Notebook: an antibody Fv against a short subunit dehydrogenase

The binder covered a polar, heavily charged face of the target, built from helices, one strand and the loops between them. Acidic and basic side chains sat close together there, with a few small greasy patches among them. The target was the short subunit dehydrogenase of Muricomes intestini, possibly one domain of it. The binder was the paired heavy (H:) and light (L:) variable domains of an antibody. Structures and binding outcomes alike were computed, never measured.

Target sequence: MKTMLIAGAGKGLGLSLAKAFGKEGFQIALIARNEEKLQSMVKELQDQGIEASYYPADLTKKEAVENAVADIKEKYGSIDVLELSPVPTTAPPRHSGECYGGKCYGAL

Starting design: VH: EVQLQESGPSLVKPSQTLSLTCSVTGDSITSNYASWIRKFPGNKLEYMGYINYSGFTYYHPSLKSRISITRDTSKNQHYLQLSSVTTEDTATYYCANRHLQYWGEGTLVTVSA VL: DIVLTQSPATLSVTPGDSVSLSCRASQSVGIDIHWYQQKSHESPRLLIKYISKSVSGIPSRFSGSGSGTDFTLSINSVETEDFGMYFCQQSQYSPSTFGGGTKLEIK

The predicted pose of the binder on its target:
């Protein structure tokens, strides 16, 4: 079974993507700061028969993200799809391997 | 191998604050949840709460007004404080890691005048 | 909070019997059901994680199954060292919760 990680998940686009991939048989892992929102999102996914879990973490801290990823791998084995929900900004949408404002984002 | 050990007083008077320490060896607490669980007389287990690797805490709703879970990463220790204790807080207290694979030995705390 | 109801409260068996212990959740908890054994004067011991995943050092006679809200710990051919308390736990929602336990005792 494949696993999708959504970092910065919210009830808008993040939840919609989680439902779409979950209906395709993906396990869903959600990382964000707000535990109450995360619990609500996971419950909604579970009510639709989708396997999902949440991981409260400060996404601005590399170590916190690494620990959350380690927890996801312990439970689900692997991460096959990564989605980074953008912070509400004027920044352009992310592309894999893309440079943004002169800075390249190769690791994510 | 990861080892956990609880320490603190075995007897606490009502209305005082129960303070326990969990000392961790064989792993760093910065990469783990730090969980506290208690077992009442009669074999009832209660998950009291945790502090995760981001420092976010969650507490059992019945304890929310009285509980604090903290850590000191330089000492590789985490702590439980439970204020305003009553005889109903008499239990064996365990600390554990994030997956509850490793548990401390437990420490019996009796709340009595 | 998620309530886990374990049944039976006590199960009396003869060594060599095969048994099943029940854990029922008040709502879906995904795959976050774990099983523990606790013998007298010992700390709980993790037997099974994530419904059915084996734990290193645990005899293969222990197995887990279930889905939705109904979960089972099975012990094939109970041995004398297996008598004690058994607890299920959910860790999907904080705080994690435990069932009331099943005592496995010699008949």
């Amino acid at each position: 079974m494949k696993t999708m990680l959504i970092a910065g998940a919210g009830k808008g686009l993040g939840l919609s993507l989680a439902k779409a991939f979950g209906k395709e048989g993906f396990q869903i892992a959600l990382i964000a700061r707000n535990e109450e929102k995360l619990q609500s999102m996971v419950k909604e996914l579970q009510d639709q028969g989708i396997e999902a879990s949440y991981y409260p973490a400060d996404l601005t801290k590399k170590e916190a993200v690494e620990n959350a990823v380690a927890d996801i791998k312990e439970k689900y084995g692997s991460i096959d799809v990564l989605e980074l929900s953008p912070v509400p900004t004027t920044a352009p949408p992310r592309h894999s391997g893309e440079c943004y404002g002169g800075k390249c984002y190769g690791a994510l | 191998e990861v080892q956990l050990q609880e320490s603190g007083p075995s007897l606490v008077k009502p209305s005082q604050t129960l303070s326990l320490t969990c000392s961790v060896t064989g792993d760093s607490i910065t990469s783990n949840y730090a969980s506290w669980i208690r077992k009442f007389p009669g074999n009832k287990l209660e998950y009291m709460g945790y502090i995760n690797y981001s420092g976010f805490t969650y507490y059992h709703p019945s304890l929310k007004s009285r509980i604090s879970i903290t850590r000191d990463t330089s000492k590789n220790q985490h702590y439980l404080q439970l204020s305003s204790v009553t005889t109903e807080d008499t239990a064996t207290y365990y600390c554990a890691n994030r997956h509850l694979q490793y548990w401390g030995e437990g420490t019996l705390v009796t709340v009595s005048a | 909070d998620i309530v886990l109801t374990q049944s039976p409260a006590t199960l009396s068996v003869t060594p060599g019997d095969s048994v099943s212990l029940s854990c029922r959740a008040s709502q879906s908890v995904g795959i976050d059901i774990h099983w523990y054994q606790q013998k007298s004067h010992e700390s709980p011991r993790l037997l099974i994680k994530y419904i059915s995943k084996s734990v290193s050092g645990i005899p293969s006679r222990f197995s887990g199954s279930g889905s939705g809200t109904d979960f089972t710990l099975s012990i094939n051919s109970v041995e004398t060292e297996d008598f004690g308390m058994y607890f299920c736990q959910q860790s999907q929602y904080s705080p994690s919760t435990f069932g009331g336990g099943t005592k496995l005792e010699i008949k």

Numbering ran sequentially along each chain, and residues without a prefix belonged to the target. In the starting model the heavy chain worked mainly around D71: H:R98 formed a salt bridge with it and H:Y53 a hydrogen bond. H:Y50 bonded to E35, and H:F56 lay against P56 and A57. The light chain covered the rest. L:K49 paired with E74, L:D32 with K75, and L:Y93 rested on V42 and K43. This design was the first template.

1. The first mutant carried L:G30→L, in the first light-chain loop (L1), and L:K49→R, in the framework. L:G30 had made only slight contact with Q46 and E51, while L:K49 held a salt bridge with E74. The pair of edits appeared, by prediction, to impair binding to the target, and the template stayed as it was. The model could not settle where either new side chain sat. Arginine keeps lysine's positive charge, so charge alone did not account for the drop; the uncertain placement of both side chains may have contributed.

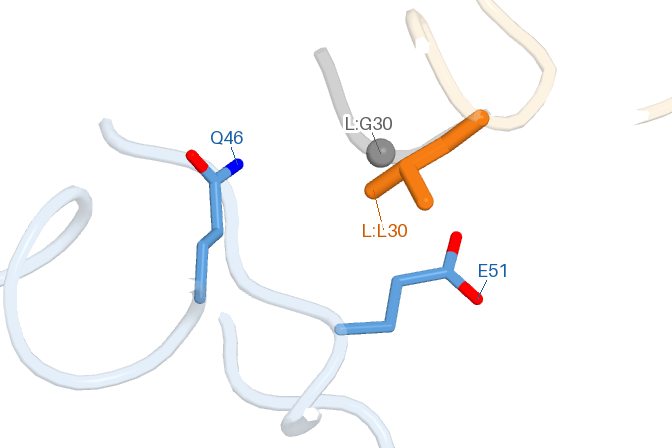
Close-up of L:G30→L, with the old side chain in gray, the new one in orange and the target's Q46 and E51 in blue. Only one of the repeated predictions is pictured each time, with dashes for its possible hydrogen bonds; the description keeps to bonds found in a majority of the models.

2. The next mutant combined H:R98→Y, in the third heavy-chain loop (H3), with L:Y93→V, in the third light-chain loop (L3). H:R98 had packed against D71 and formed a salt bridge with it; L:Y93 had lain on V42 and K43. The predicted affinity of this variant, set against the template, came out even, so neither edit was kept. H:Y98 only grazed D71, and L:V93 had no lasting contact. L:K53 and L:Q92 also lost hydrogen bonds to the target's backbone, while L:K49 gained packing on E74. On contacts alone a loss would have been expected, and they do not explain the tie.

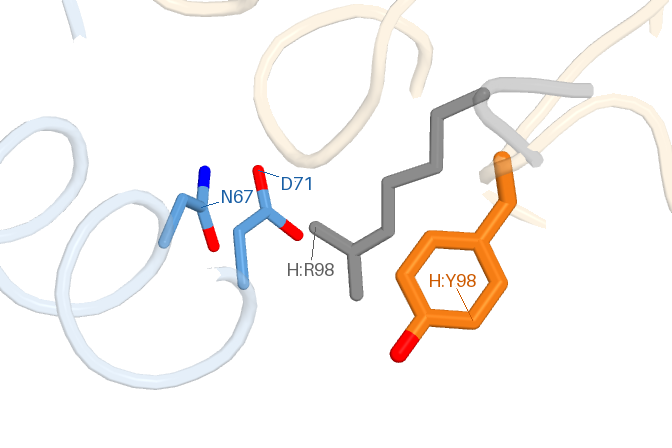
Close-up of H:R98→Y beside the target's N67 and D71.

3. This mutant had three edits: H:T57→S in the second heavy-chain loop (H2), L:Q27→L in L1, and L:Y50→K in the second light-chain loop (L2). H:T57 had touched E35 lightly and L:Q27 had touched K43 lightly, but L:Y50 had packed firmly on K75. The variant's engagement with the target was predicted to fade severely, and the template was retained. None of the three new side chains was placed with confidence. One plausible reason is that L:Y50→K swapped an aromatic ring for a positive charge near K75, where like charges repel, though the edits were not separated.

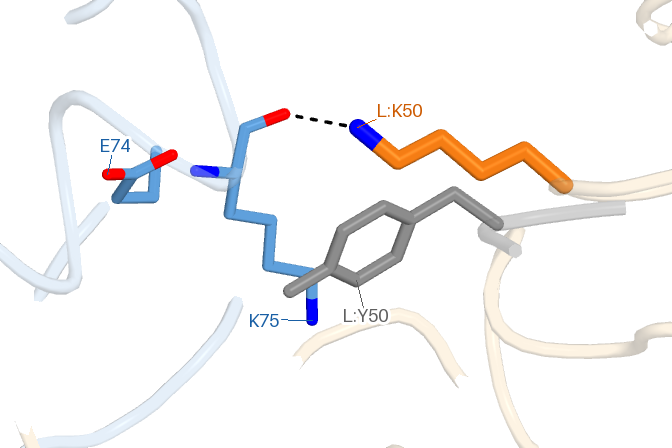
Close-up of L:Y50→K beside the target's E74 and K75.

4. Here H:F56→L (H2), L:I31→T (L1) and L:Y93→F (L3) were made together. H:F56 had packed on P56 and A57. L:I31 had packed on E51, K75 and Y76, with a backbone hydrogen bond to E51, and L:Y93 had covered V42 and K43. Prediction: no change in binding, and no change of template. H:L56 kept its patch and also reached R33, and L:F93 stayed on V42 and K43, so the lost tyrosine hydroxyl seemed to matter little. L:T31 made weaker contact with E51 and K75, while H:S54 picked up packing on D58. Gains and losses probably offset each other.

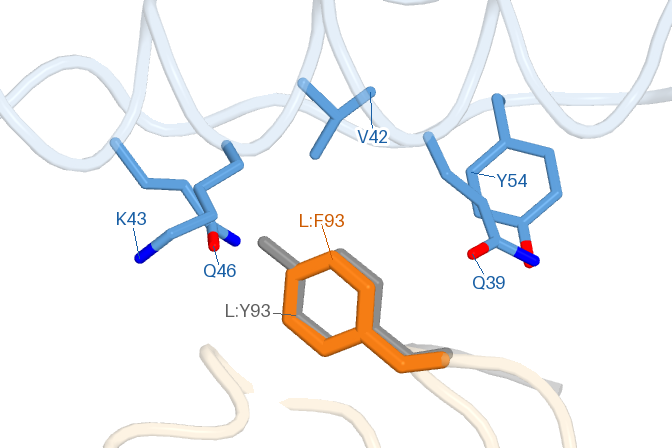
Close-up of L:Y93→F beside the target's Q39, V42, K43, Q46 and Y54.

5. L:I31→T and L:Y93→F were tried again, this time with L:K53→Q in L2. L:K53 had made a hydrogen bond to the backbone of K75; the other two started from the contacts described above. Modelled in complex with the target, the variant was seemingly no different as a binder, and the template stood. L:T31 now formed a hydrogen bond to E51, L:F93 again lay on V42 and K43, and L:Q53 only brushed E74 and K75. The polar contact gained at L:31 may have made up for the one lost at L:53.

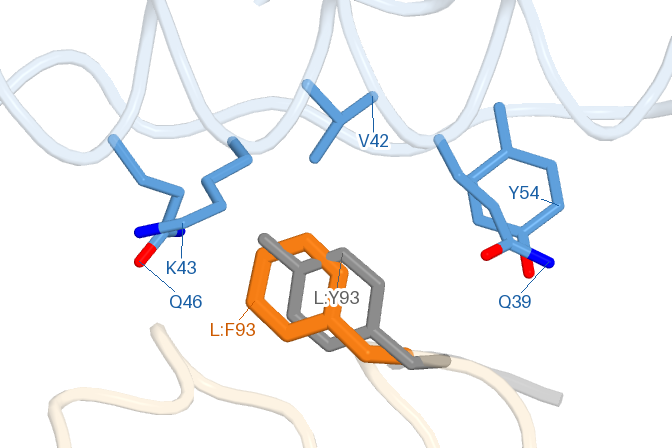
Close-up of L:Y93→F, in the mutant that also carried L:K53→Q, beside the target's Q39, V42, K43, Q46 and Y54.

6. Two edits were made: L:K53→R in L2 and L:Y93→M in L3. As before, L:K53 had bonded to the backbone of K75, and L:Y93 had packed on V42 and K43. The short version: likely better binding, and both edits entered the template. L:R53 bonded to the backbone of both E74 and K75, and L:M93 added Q39 to its packing, although L:I31 lost its touch on Y76. Arginine can form more hydrogen bonds than lysine, which fits the wider contact, but the two edits' shares cannot be told apart.

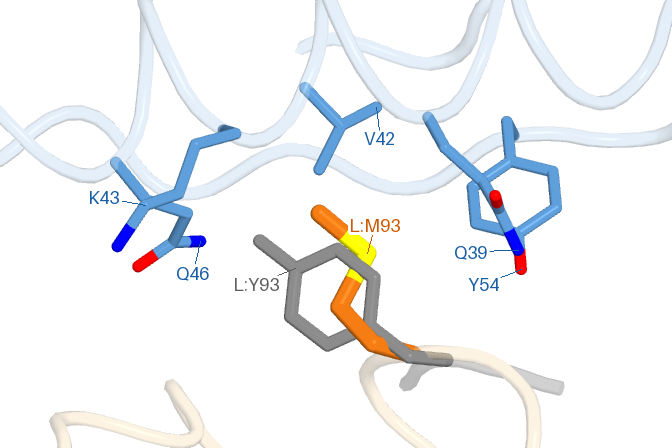
Close-up of L:Y93→M beside the target's Q39, V42, K43, Q46 and Y54.

7. From the new template, H:Y58→W (H2) was joined with L:Y50→F (L2). H:Y58 had packed on E35 and L:Y50 on K75. The pair appeared in the model to impair binding to the target, and the template did not move. L:F50 still packed on K75, whereas H:W58 found no stable contact, and L:M93 let go of V42. H:R98 gained packing on D71, evidently without making up the difference. The lost contact at E35 is the likelier cause, since the ring at L:50 kept its place.

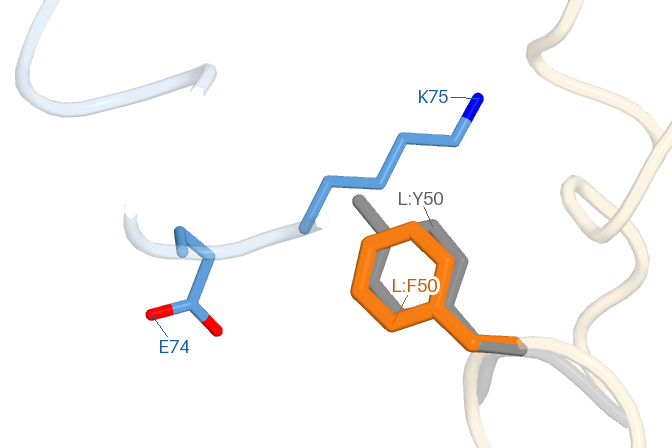
Close-up of L:Y50→F beside the target's E74 and K75.

8. H:F56→L, L:I31→T and L:M93→F were combined. In this template H:F56 packed on R33, P56, A57 and D58, L:I31 on E51 and K75, and L:M93 on Q39, V42 and K43. The predicted affinity of the variant came out behind the template's, and the edits were dropped. H:L56 gave up D58, L:T31 made only light contact, and L:F93 traded Q39 for Q46. H:H99 lost a hydrogen bond to D71, although H:T30, H:Y53 and H:R98 each gained a contact. With contacts moving both ways, the modelled interface gives no clear reason.

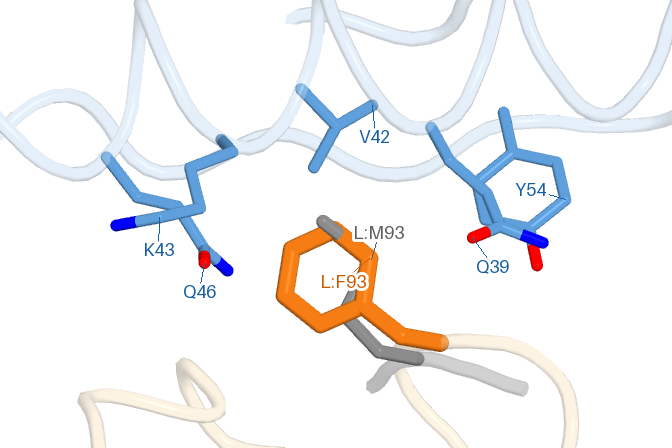
Close-up of L:M93→F beside the target's Q39, V42, K43, Q46 and Y54.

9. This mutant paired H:N32→Y, in the first heavy-chain loop (H1), with L:S94→Y in L3. H:N32 had only light contact with E63 and N67. L:S94 was busier, with hydrogen bonds to E35 and Y54 and backbone hydrogen bonds to Q39 and Y54. Engagement with the target was predicted to fade, and the template was unchanged. L:Y94 packed on Y54 but made none of those hydrogen bonds, H:Y32 had no steady partner, and L:M93 came away from K43. The ring at L:94 probably did not repay the polar contacts it cost.

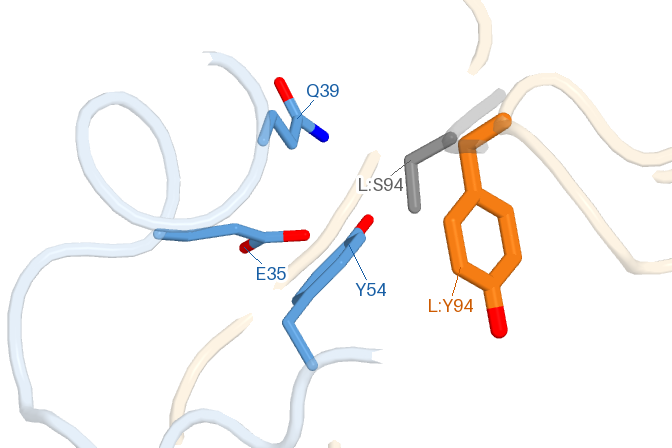
Close-up of L:S94→Y beside the target's E35, Q39 and Y54.

10. H:F56→L returned, now with L:S94→M. The old phenylalanine packed on R33, P56, A57 and D58, and the old serine held the hydrogen bonds to E35, Q39 and Y54 just described. The computed verdict was a better binder, and both edits were carried forward. H:L56 kept P56 and A57. L:M94 packed on E35 while its backbone still bonded to Q39 and Y54. H:S54 gained packing on D58 and a backbone hydrogen bond to K61. A likely reason is that methionine added packing without giving up the backbone bonds, though H:L56 may have shared in the gain.

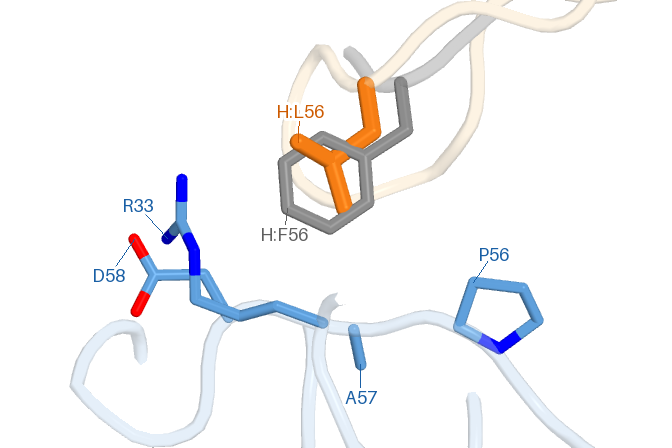
Close-up of H:F56→L beside the target's R33, P56, A57 and D58.

11. Both edits here fell in L3: L:S91→G and L:M93→F. L:S91 had no steady target contact, while L:M93 packed on Q39, V42, K43 and Y54. Modelled with the target, the variant was seemingly a stronger binder, and it became the template. L:G91 still touched nothing. L:F93 held Q39, V42 and K43 and exchanged Y54 for Q46. In L1, L:I31 gained packing on E51 and Y76, and L:D32 moved out of its unfavorable closeness to E51 and packed on K75. Relief of that like-charge pair may have helped, but neither edit can be credited alone.

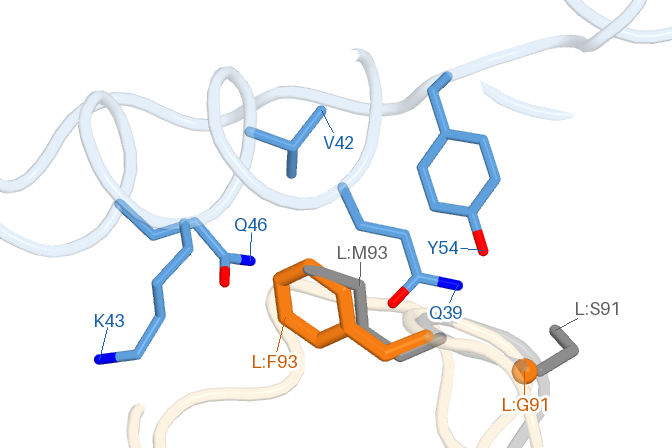
Close-up of L:S91→G and L:M93→F beside the target's Q39, V42, K43, Q46 and Y54.

12. H:S31→P and H:N32→D, both in H1, were made with L:I31→T. H:S31 had brushed N67, H:N32 had no steady contact, and L:I31 packed on E51, K75 and Y76. The short version was likely no change, and the template stayed. Neither new heavy-chain residue held a steady contact, and L:T31 touched E51 and K75 only lightly. The two heavy-chain positions had contributed little beforehand, which fits the result; the weaker packing at L:31 had no visible cost.

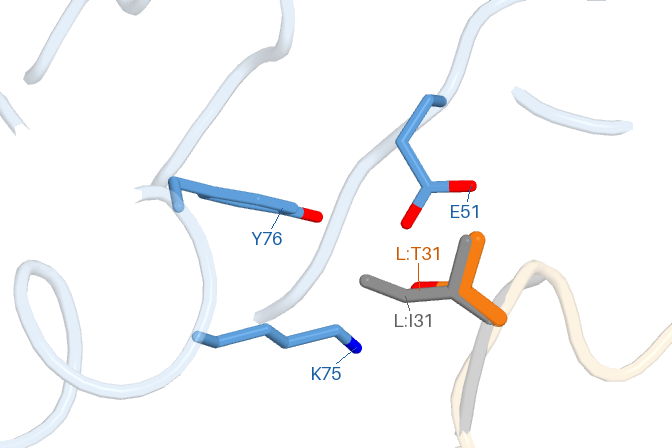
Close-up of L:I31→T beside the target's E51, K75 and Y76.

13. L:I31→P was combined with L:F93→V. L:I31 had packed on E51, K75 and Y76, and L:F93 on Q39, V42, K43 and Q46. Together the edits appeared, in the prediction, to impair binding badly, and the template was kept. L:P31 held only K75, and L:V93 just grazed Q46. L:M94 also lost its packing on E35 and its backbone hydrogen bond to Q39, while L:Q92 gained a hydrogen bond to E51 but lost its packing on Q46. Valine is much smaller than phenylalanine, which probably explains the bared patch, but the proline may have done harm too.

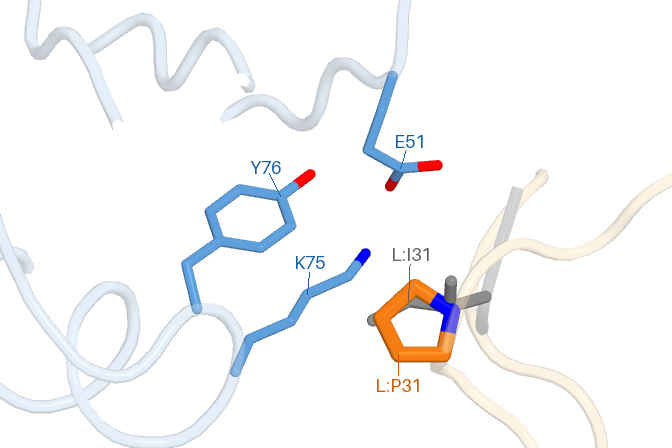
Close-up of L:I31→P beside the target's E51, K75 and Y76.

14. Three edits were made: H:I29→R in H1, with L:I31→T and L:I33→L in L1. H:I29 and L:I33 had no steady target contact; L:I31 packed on E51, K75 and Y76. The variant's predicted affinity came out ahead of the template's, and all three edits were carried forward. H:R29 packed on N67 and A70 and formed a salt bridge with D71. L:T31 bonded to E51 and packed on it, L:L33 stayed clear of the target, and L:D32 lost its packing on K75. The new pairing of opposite charges at D71 is the likeliest source of the gain, though no variant tested it alone.

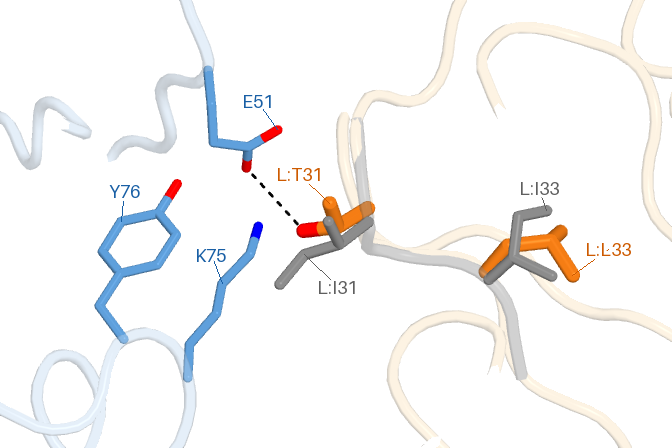
Close-up of L:I31→T and L:I33→L beside the target's E51, K75 and Y76.

15. L:S28→V (L1) and L:F93→W (L3) came next. L:S28 had a hydrogen bond to Q46, and L:F93 packed on Q39, V42, K43 and Q46. Engagement with the target was predicted to weaken, and the template remained. L:W93 kept all four contacts and added Y54, but L:V28 scarcely met Q46, and L:Q92 stopped packing there. Valine's side chain cannot form hydrogen bonds, so the lost bond to Q46 may be the reason; the bulkier ring at L:93 could also have played a part.

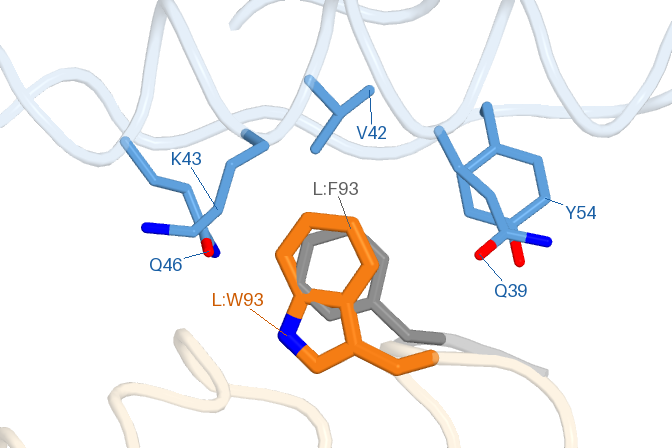
Close-up of L:F93→W beside the target's Q39, V42, K43, Q46 and Y54.

16. This mutant carried H:R29→A (H1) and H:Y53→S (H2). H:R29 had packed on N67 and A70 with its salt bridge to D71, and H:Y53 had packed on A64, N67 and D71 with a hydrogen bond to D71. The prediction was a worse binder, and neither edit was kept. H:A29 reached nothing, and H:S53 made contact only with N67, through packing and a hydrogen bond. H:R98 also lost its packing on Y55, while L:D32 regained packing on K75. Two side chains that had engaged D71 were gone at once, a likely reason for the loss.

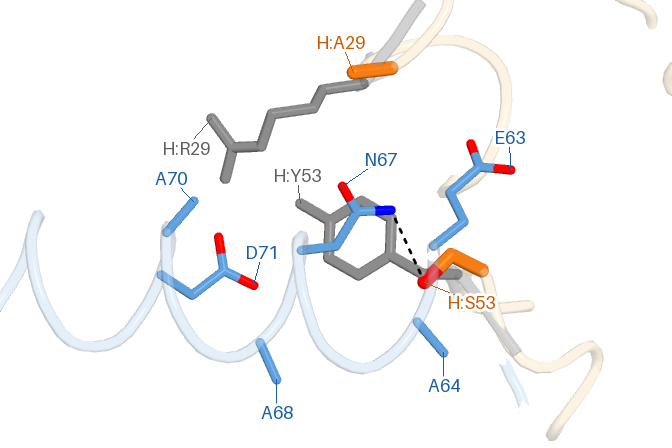
Close-up of H:R29→A and H:Y53→S beside the target's E63, A64, N67, A68, A70 and D71.

The overall best was therefore the mutant from entry 14, predicted to bind far better than the starting design. It differed from the start by H:I29→R, H:F56→L, L:I31→T, L:I33→L, L:K53→R, L:S91→G, L:Y93→F and L:S94→M.

Final design: VH: EVQLQESGPSLVKPSQTLSLTCSVTGDSRTSNYASWIRKFPGNKLEYMGYINYSGLTYYHPSLKSRISITRDTSKNQHYLQLSSVTTEDTATYYCANRHLQYWGEGTLVTVSA VL: DIVLTQSPATLSVTPGDSVSLSCRASQSVGTDLHWYQQKSHESPRLLIKYISRSVSGIPSRFSGSGSGTDFTLSINSVETEDFGMYFCQQGQFMPSTFGGGTKLEIK

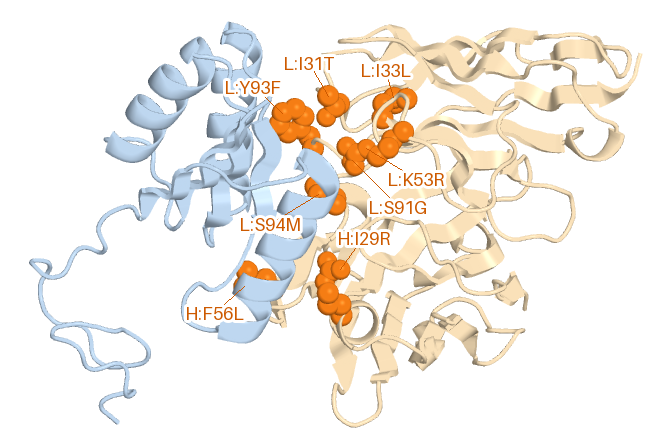
The whole final complex, with the target in pale blue, the binder in pale orange and the side chains that differ from the start as orange spheres.

What this target wants from a binder

The predictions favored answering the target's charges with opposite ones. Near D71 they favored arginine at H:29 and tyrosine at H:53, though each was tested only alongside other edits. H:R98 also paired with D71, yet its change to tyrosine came out even, so its importance stayed open. Around E74 and K75, lysine at L:49, tyrosine at L:50 and arginine at L:53 were the favored set. Lysine at L:50 was best avoided, as it featured in one of the two heaviest predicted losses.

Position L:93 called for a sizeable, mostly nonpolar side chain over Q39, V42, K43 and Q46. Phenylalanine and methionine both served, with an order that shifted with the surrounding edits. Valine lost the contact, at no cost in one mutant and amid a heavy loss in another, and tryptophan brought no gain. Next to it, L:94 favored methionine, which packed on E35, over tyrosine.

Elsewhere the demands were milder. Leucine at H:56 was workable on the P56 and A57 patch, with results that depended on its companions. Threonine at L:31 was mostly tolerated and could bond to E51, whereas proline there was a risk. Serine at L:28 was worth keeping for its hydrogen bond to Q46, and tyrosine at H:58 for its packing on E35. Since most edits were tested in company, these preferences are predictions to be checked one at a time.